Interviewer: A loop leucine lies against the binder's sheet at this site on XisI, a protein from Cyanobacteriota.

The target sequence is: MDNVDRYSNLIKQLLQEYASYKSLNKDIERQFVCDTKNHHYQIVNMGWQNKIRVYGCTLHLDIKDGKIWIQHNTTEIEIAEKLVNLGVPKHDIVIGFHSPFKRKFTEYAVN

The starting 90-residue minibinder is: GVKIRIGLQLIEQEGGYIFVATIEVGKAEYQIIIHVENELSEDQIQSVRKLAARLAKEVAAAAVEAGKYRKKYRKRIEIKMRVPPEEEEQ

Backbone model:
Amino acid sequence: MDNVDRYSNLIKQLLQEYASYKSLNKDIERQFVCDTKNHHYQIVNMGWQNKIRVYGCTLHLDIKDGKIWIQHNTTEIEIAEKLVNLGVPKHDIVIGFHSPFKRKFTEYAVN
Amino acid sequence: GVKIRIGLQLIEQEGGYIFVATIEVGKAEYQIIIHVENELSEDQIQSVRKLAARLAKEVAAAAVEAGKYRKKYRKRIEIKMRVPPEEEEQ
Repeated sequence: MDNVDRYSNLIKQLLQEYASYKSLNKDIERQFVCDTKNHHYQIVNMGWQNKIRVYGCTLHLDIKDGKIWIQHNTTEIEIAEKLVNLGVPKHDIVIGFHSPFKRKFTEYAVN
Repeated sequence: GVKIRIGLQLIEQEGGYIFVATIEVGKAEYQIIIHVENELSEDQIQSVRKLAARLAKEVAAAAVEAGKYRKKYRKRIEIKMRVPPEEEEQ
């Protein structure tokens, strides 16, 4: 199994498990949405808080050129640390929401 | 041991954001609500998210240390802030 397949399986396991937990806000549904062909993996929240519509992506991971890109994360999960603890080397993780300049000052890959 | 759950929610509003951290510690529930009163870049959203998550962990730890988890109650902490502009990148 190559790294792309291994990383895809890790991401699916993490996001499926996260989506399966009941949200602390019971009026918010959490959905795992993915495209395993092109390697786009998302959690989308939807529901209502009081009278406010809640709808949006809270977590977005891609696999690009054999690396995991963290494109967006407004969840409580420290996703980069979690991936490292599961055996993903830091040089295979890109903090996609940082500019390329800021990535140079992280412990993760620039690209 | 004491059950601890942390959840984070971002609500986008005109001119700002609300970050809500909900912390369950045993029988108690805490909320940290951060009202950001200006527009944020994606990097700034992630920075406030990290702050909210860190504060939630500290609240949980303090509640455990002080024994403030054995009875039912709720507590809210509200913070209002504006995030200064990021410095120009090279």

How are candidates judged?

Designer: Each is compared with the template, the best design so far. Structures and binding changes alike are computed predictions, not laboratory measurements.

Interviewer: In the binder's helix, E42 hydrogen-bonds to target H72 and rests against F97. Characterise the outcome of E42K.

Designer: Predicted binding is impaired. No reliable bound arrangement emerges, so contacts cannot explain the cost of reversing this charge.

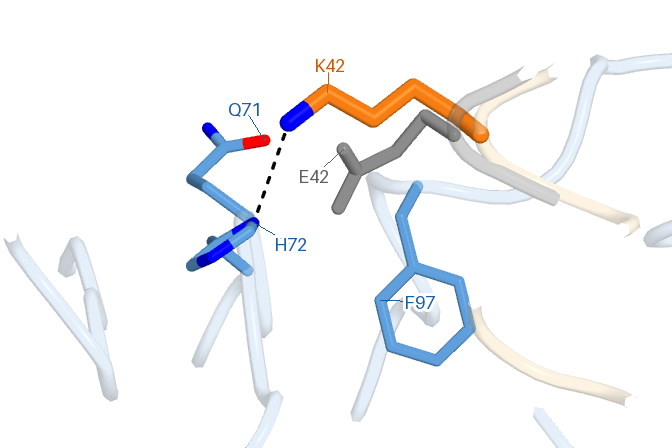
E42K beside target Q71, H72 and F97, with the old side chain gray, the new one orange and target residues blue. Dashes in these pictures mark polar contacts in a single prediction; the description keeps to bonds found in a majority of the models.

Interviewer: G7, on the binder's first strand, only grazes target L24 and E76. Would you expect G7E to loosen the hold?

Designer: No, the modelled hold tightens, and this becomes the template. The glutamate hydrogen-bonds to target S23 and the L24 backbone and forms a salt bridge with R30, probably engaging polar groups that glycine cannot reach.

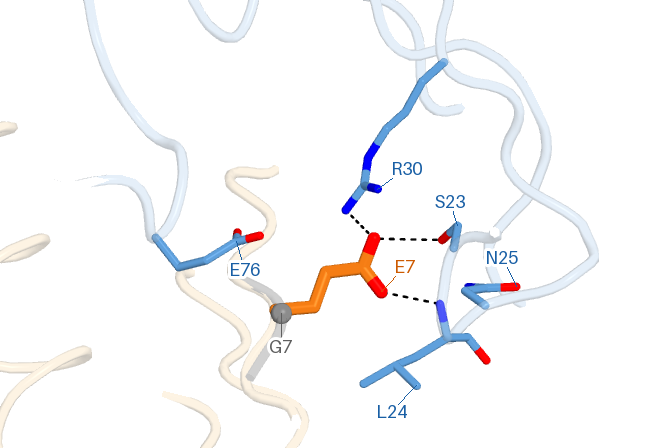
G7E with target S23, L24, R30 and E76.

Interviewer: What happens when E7D shortens that link to target S23, L24 and R30?

Designer: Predicted binding deteriorates. Aspartate keeps those partners but sits near the target's E76, suggesting repulsion between the acids.

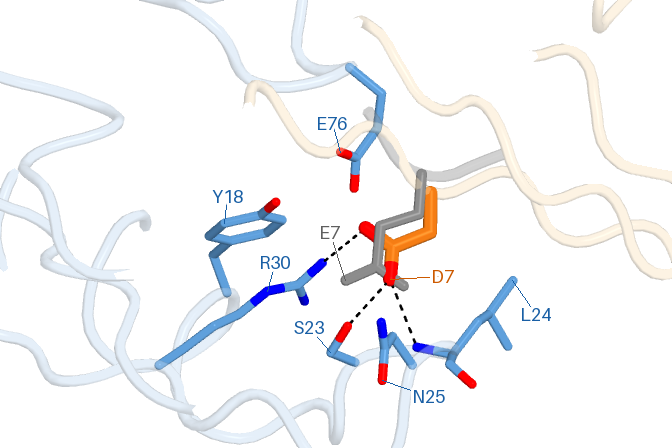
E7D with target S23, L24, R30 and E76.

Interviewer: Does E7K, replacing the partner of target R30, reduce affinity?

Designer: Yes, predicted affinity falls sharply, with no dependable placement of the binder. Lysine probably repels the arginine that glutamate attracts.

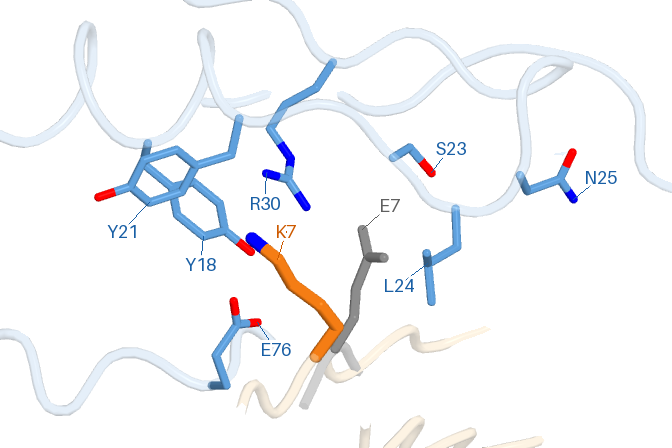
E7K with target S23, L24 and R30.

Interviewer: The binder's first-strand L10 leans on target T74. Should L10K bind worse than the template?

Designer: No, it is predicted to bind about the same, and the template stays. Lysine still touches T74, its hydrocarbon stem perhaps standing in for leucine.

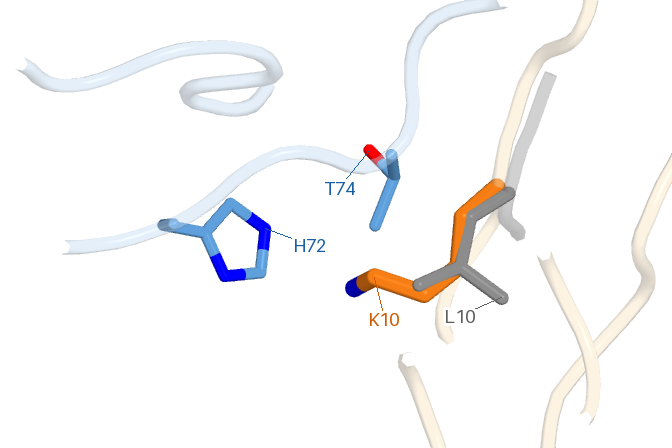
L10K with target H72 and T74.

Interviewer: Characterise E7Q, again at the position paired with target R30.

Designer: Computed binding is impaired. Glutamine keeps the hydrogen bonds to target S23 and L24 but lacks the salt bridge, suggesting that the charge itself matters.

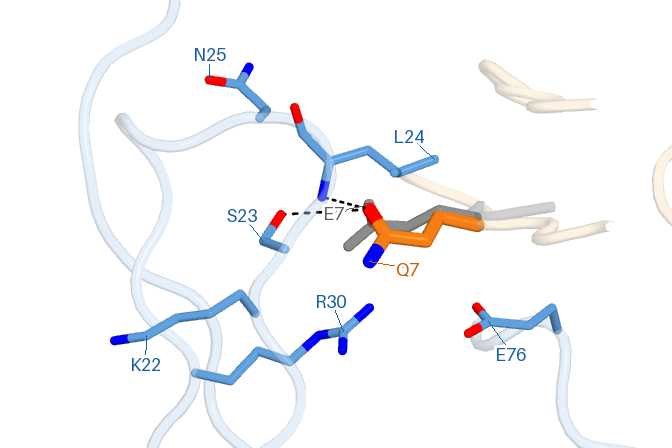
E7Q with target S23, L24 and R30.

Interviewer: The binder's helical Q46 touches target F97 and hydrogen-bonds to the N73 backbone. Would Q46T, together with E7R opposite target R30, loosen the hold?

Designer: Yes, the predicted hold loosens greatly, leaving no trustworthy complex. Arginine facing arginine would fit the E7K result, but Q46T may contribute.

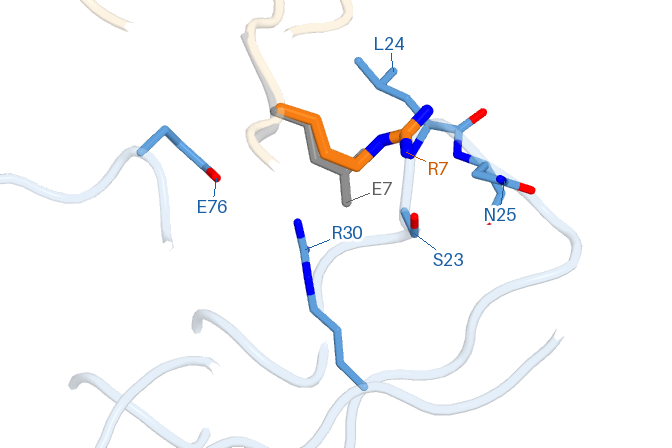
E7R, overlaid on the template's pose, with target S23, L24 and R30.

Interviewer: A53, in the binder's helix, has no lasting target contact. What happens with A53I?

Designer: Predicted binding improves, making this the template. Isoleucine reaches target E76, probably filling a gap. Elsewhere, binder Q9 gains packing against target I28 and V54, and binder R49 switches a backbone hydrogen bond from target N73 to I77, while binder E42 loses its bond to target H72.

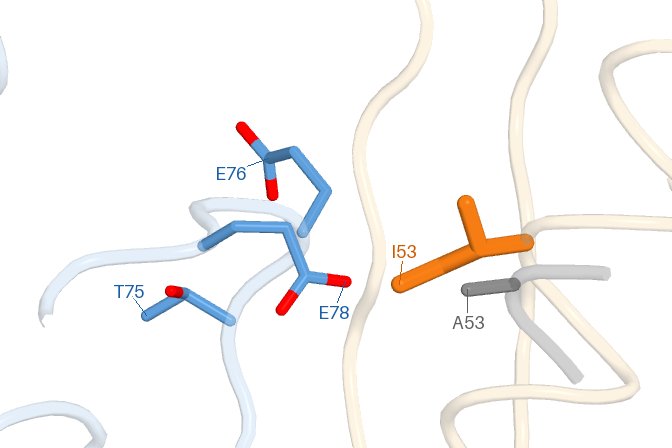
A53I with target T75, E76 and E78.

Interviewer: The binder's helical D43 hydrogen-bonds to target H98 and pairs with K102. Does D43E, combined with E7D opposite target R30, reduce affinity?

Designer: Yes, computed affinity drops. Binder E43 keeps the hydrogen bond but loses the salt bridge, and D7 again approaches target E76. Since E7D is unfavorable alone, the share of D43E is unclear.

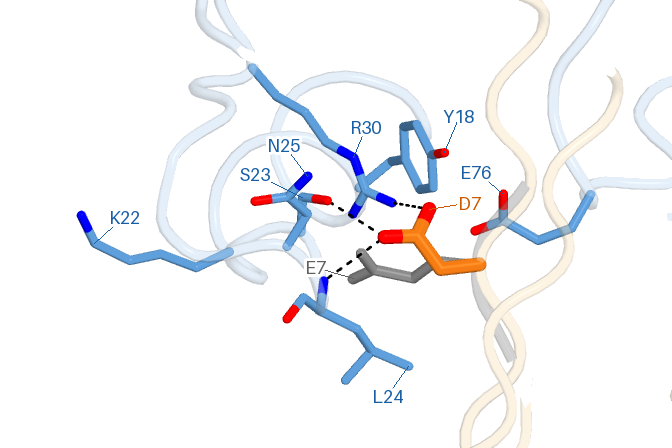
E7D with target S23, L24, R30 and E76.

Interviewer: The binder's first-strand I11 lies against target Q49 and V54, and its third-strand Q31 brushes that same glutamine. Should a candidate with I11E and Q31L bind worse?

Designer: Yes, it is predicted to fall below the template. Neither new side chain keeps a stable contact, and binder Q9 loses target I28, N45 and V54. A charge in place of nonpolar packing is a plausible cause, though neither mutation is isolated.

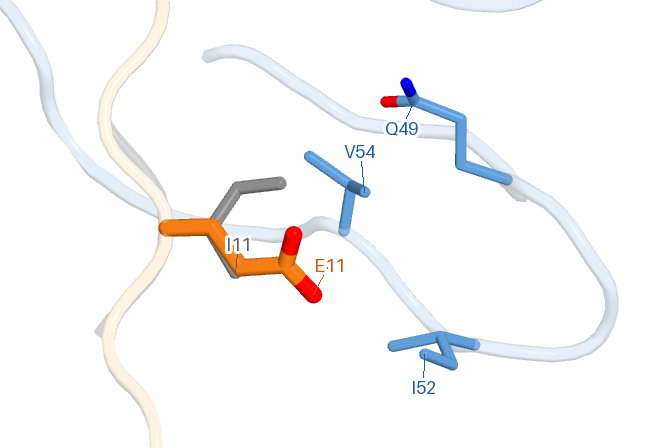
I11E with target Q49, I52 and V54.

Interviewer: The binder's first-strand R5 hydrogen-bonds to the target's K22 backbone, touches L24 and sits near the like-charged R30. Characterise R5Y.

Designer: Modelled binding is severely impaired. Tyrosine still touches target L24, but the backbone bond goes, as do binder Q9's contacts. Arginine's bond may anchor the strand, outweighing any repulsion.

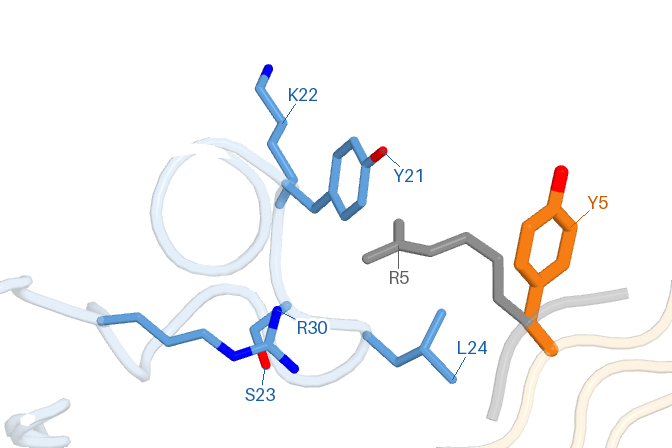
R5Y with target K22, L24 and R30.

Interviewer: On that strand, binder Q9 nestles against target I28 and V54 and hydrogen-bonds to N45. Would Q9K loosen the hold?

Designer: Yes, the expected hold is far looser. Lysine turns to target N25 and Q49, while binder I11 loses its packing. The spot seems to suit a neutral amide better than a longer, charged chain.

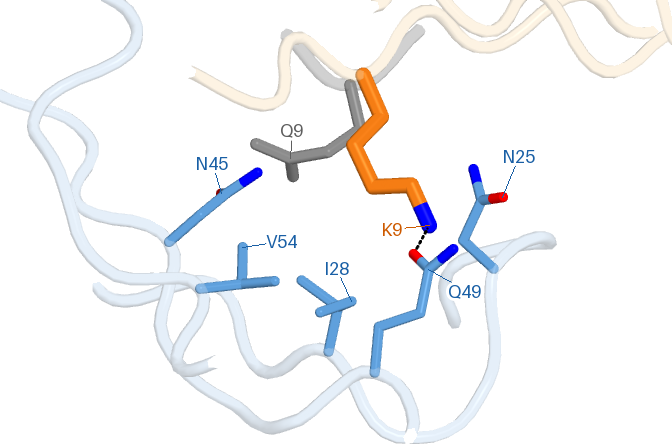
Q9K with target N25, I28, N45, Q49 and V54.

Interviewer: The binder's helical R49 touches target N73 and T74, bonds to the T75 and I77 backbones, and pairs with E78. What happens with R49V?

Designer: Predicted binding deteriorates. Valine retains only target T74, presumably because it lacks arginine's reach, charge and hydrogen-bond donors.

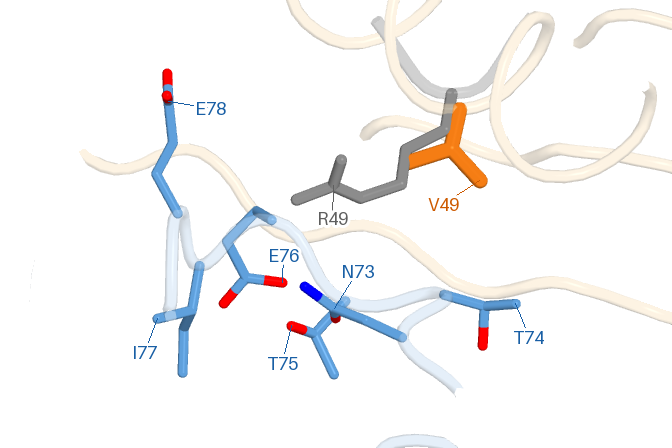
R49V with target N73, T74, T75, I77 and E78.

Interviewer: The binder's second-strand T22 touches target L24, while its helical E65 has no regular target partner. Does T22A with E65K reduce affinity?

Designer: No, predicted affinity rises, and both mutations enter the template. Alanine still touches target L24, and lysine makes no persistent contact, so the contacts explain neither the gain nor which mutation supplies it.

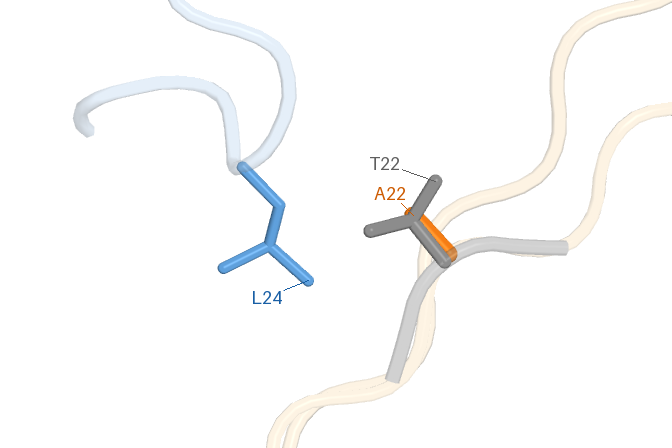
T22A with target L24.

Interviewer: The binder's first-strand L8 rests on target T75 and E76, and its backbone hydrogen-bonds to the latter. Should L8R bind worse?

Designer: Yes, far worse in the prediction. Arginine keeps that bond and adds one to the target's T75 backbone, but both it and binder I53 lose packing against target E76. A snug nonpolar fit seems worth more than the added bond.

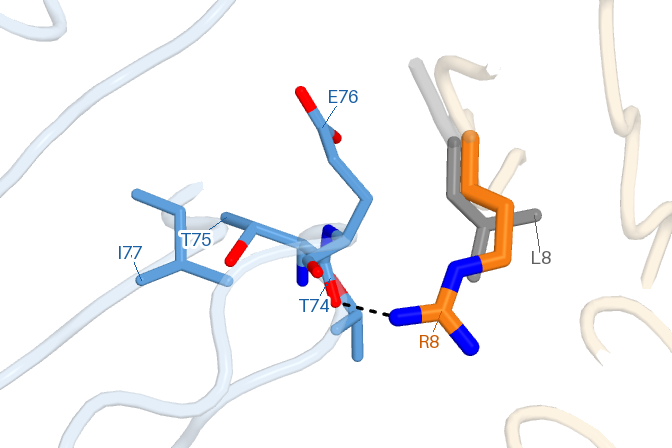
L8R with target T75 and E76.

Interviewer: Characterise E7D, opposite target R30, together with E24Q, at a second-strand binder position touching target L24.

Designer: Predicted binding is essentially unchanged, so the template stays. Binder Q24 keeps its contact, and D7 pairs with target R30 while still near E76. Removing a nearby negative charge might offset aspartate's cost, but the template has also changed since the earlier E7D candidates.

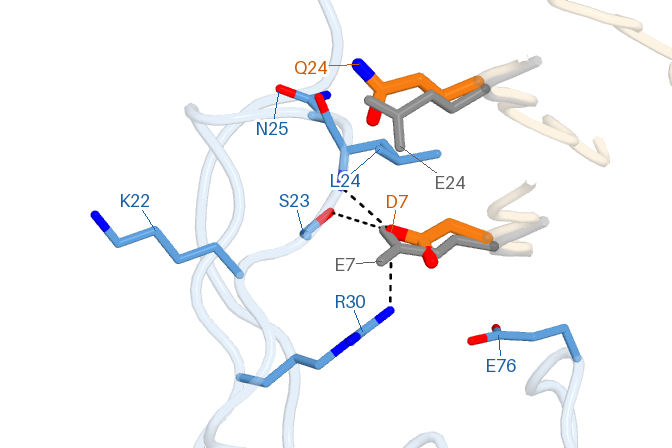
E7D and E24Q with target S23, L24, R30 and E76.

Interviewer: In the binder's helix, D43 pairs with target K102, and I45 skims target T74. Would D43Y with I45H loosen the hold?

Designer: Yes, the modelled hold loosens. Histidine settles against target T74, but tyrosine hardly meets K102. The lost salt bridge may be responsible, though the mutations cannot be separated.

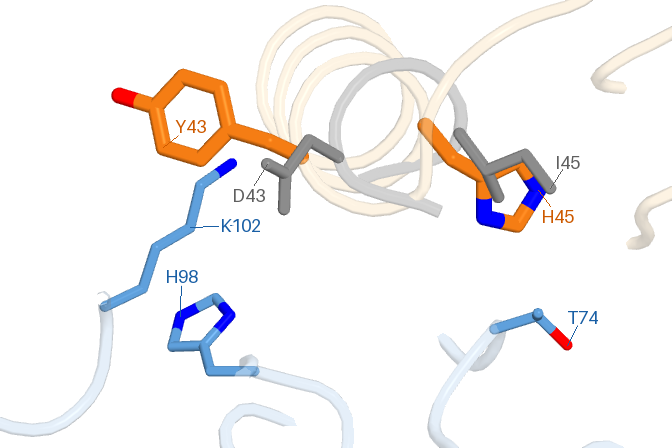
D43Y and I45H with target T74, H98 and K102.

Interviewer: Which candidate ranks highest overall?

Designer: The one carrying G7E, T22A, A53I and E65K. It is predicted to bind far better than the start, with a confidently modelled interface.

Its sequence is: GVKIRIELQLIEQEGGYIFVAAIEVGKAEYQIIIHVENELSEDQIQSVRKLAIRLAKEVAAAAVKAGKYRKKYRKRIEIKMRVPPEEEEQ

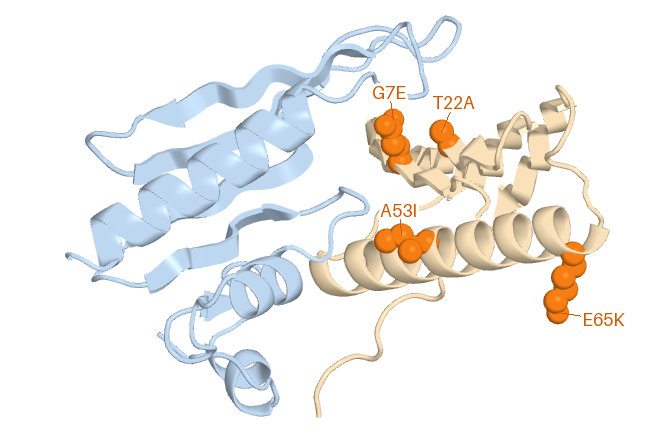
The whole final complex, with the target pale blue, the binder pale orange and side chains that differ from the start as orange spheres.

Interviewer: What does this target want from a binder?

Designer: Along the binder's first strand, the predictions favor arginine at 5 for the target's K22 backbone, glutamate at 7 for target S23, L24 and R30, and glutamine at 9 for target N45. They favor nonpolar side chains at 8, against target T75 and E76, and probably at 11, against target V54. Position 10 tolerates lysine.

In the helix, they favor glutamate over lysine at 42, arginine at 49 for the target backbone around T75, isoleucine at 53 against target E76, and probably aspartate at 43 for target K102. Binder A22 and K65 are supported only as a pair. Above all, the predictions favor keeping positive charge out of binder positions 7, 8 and 9, and tyrosine out of position 5.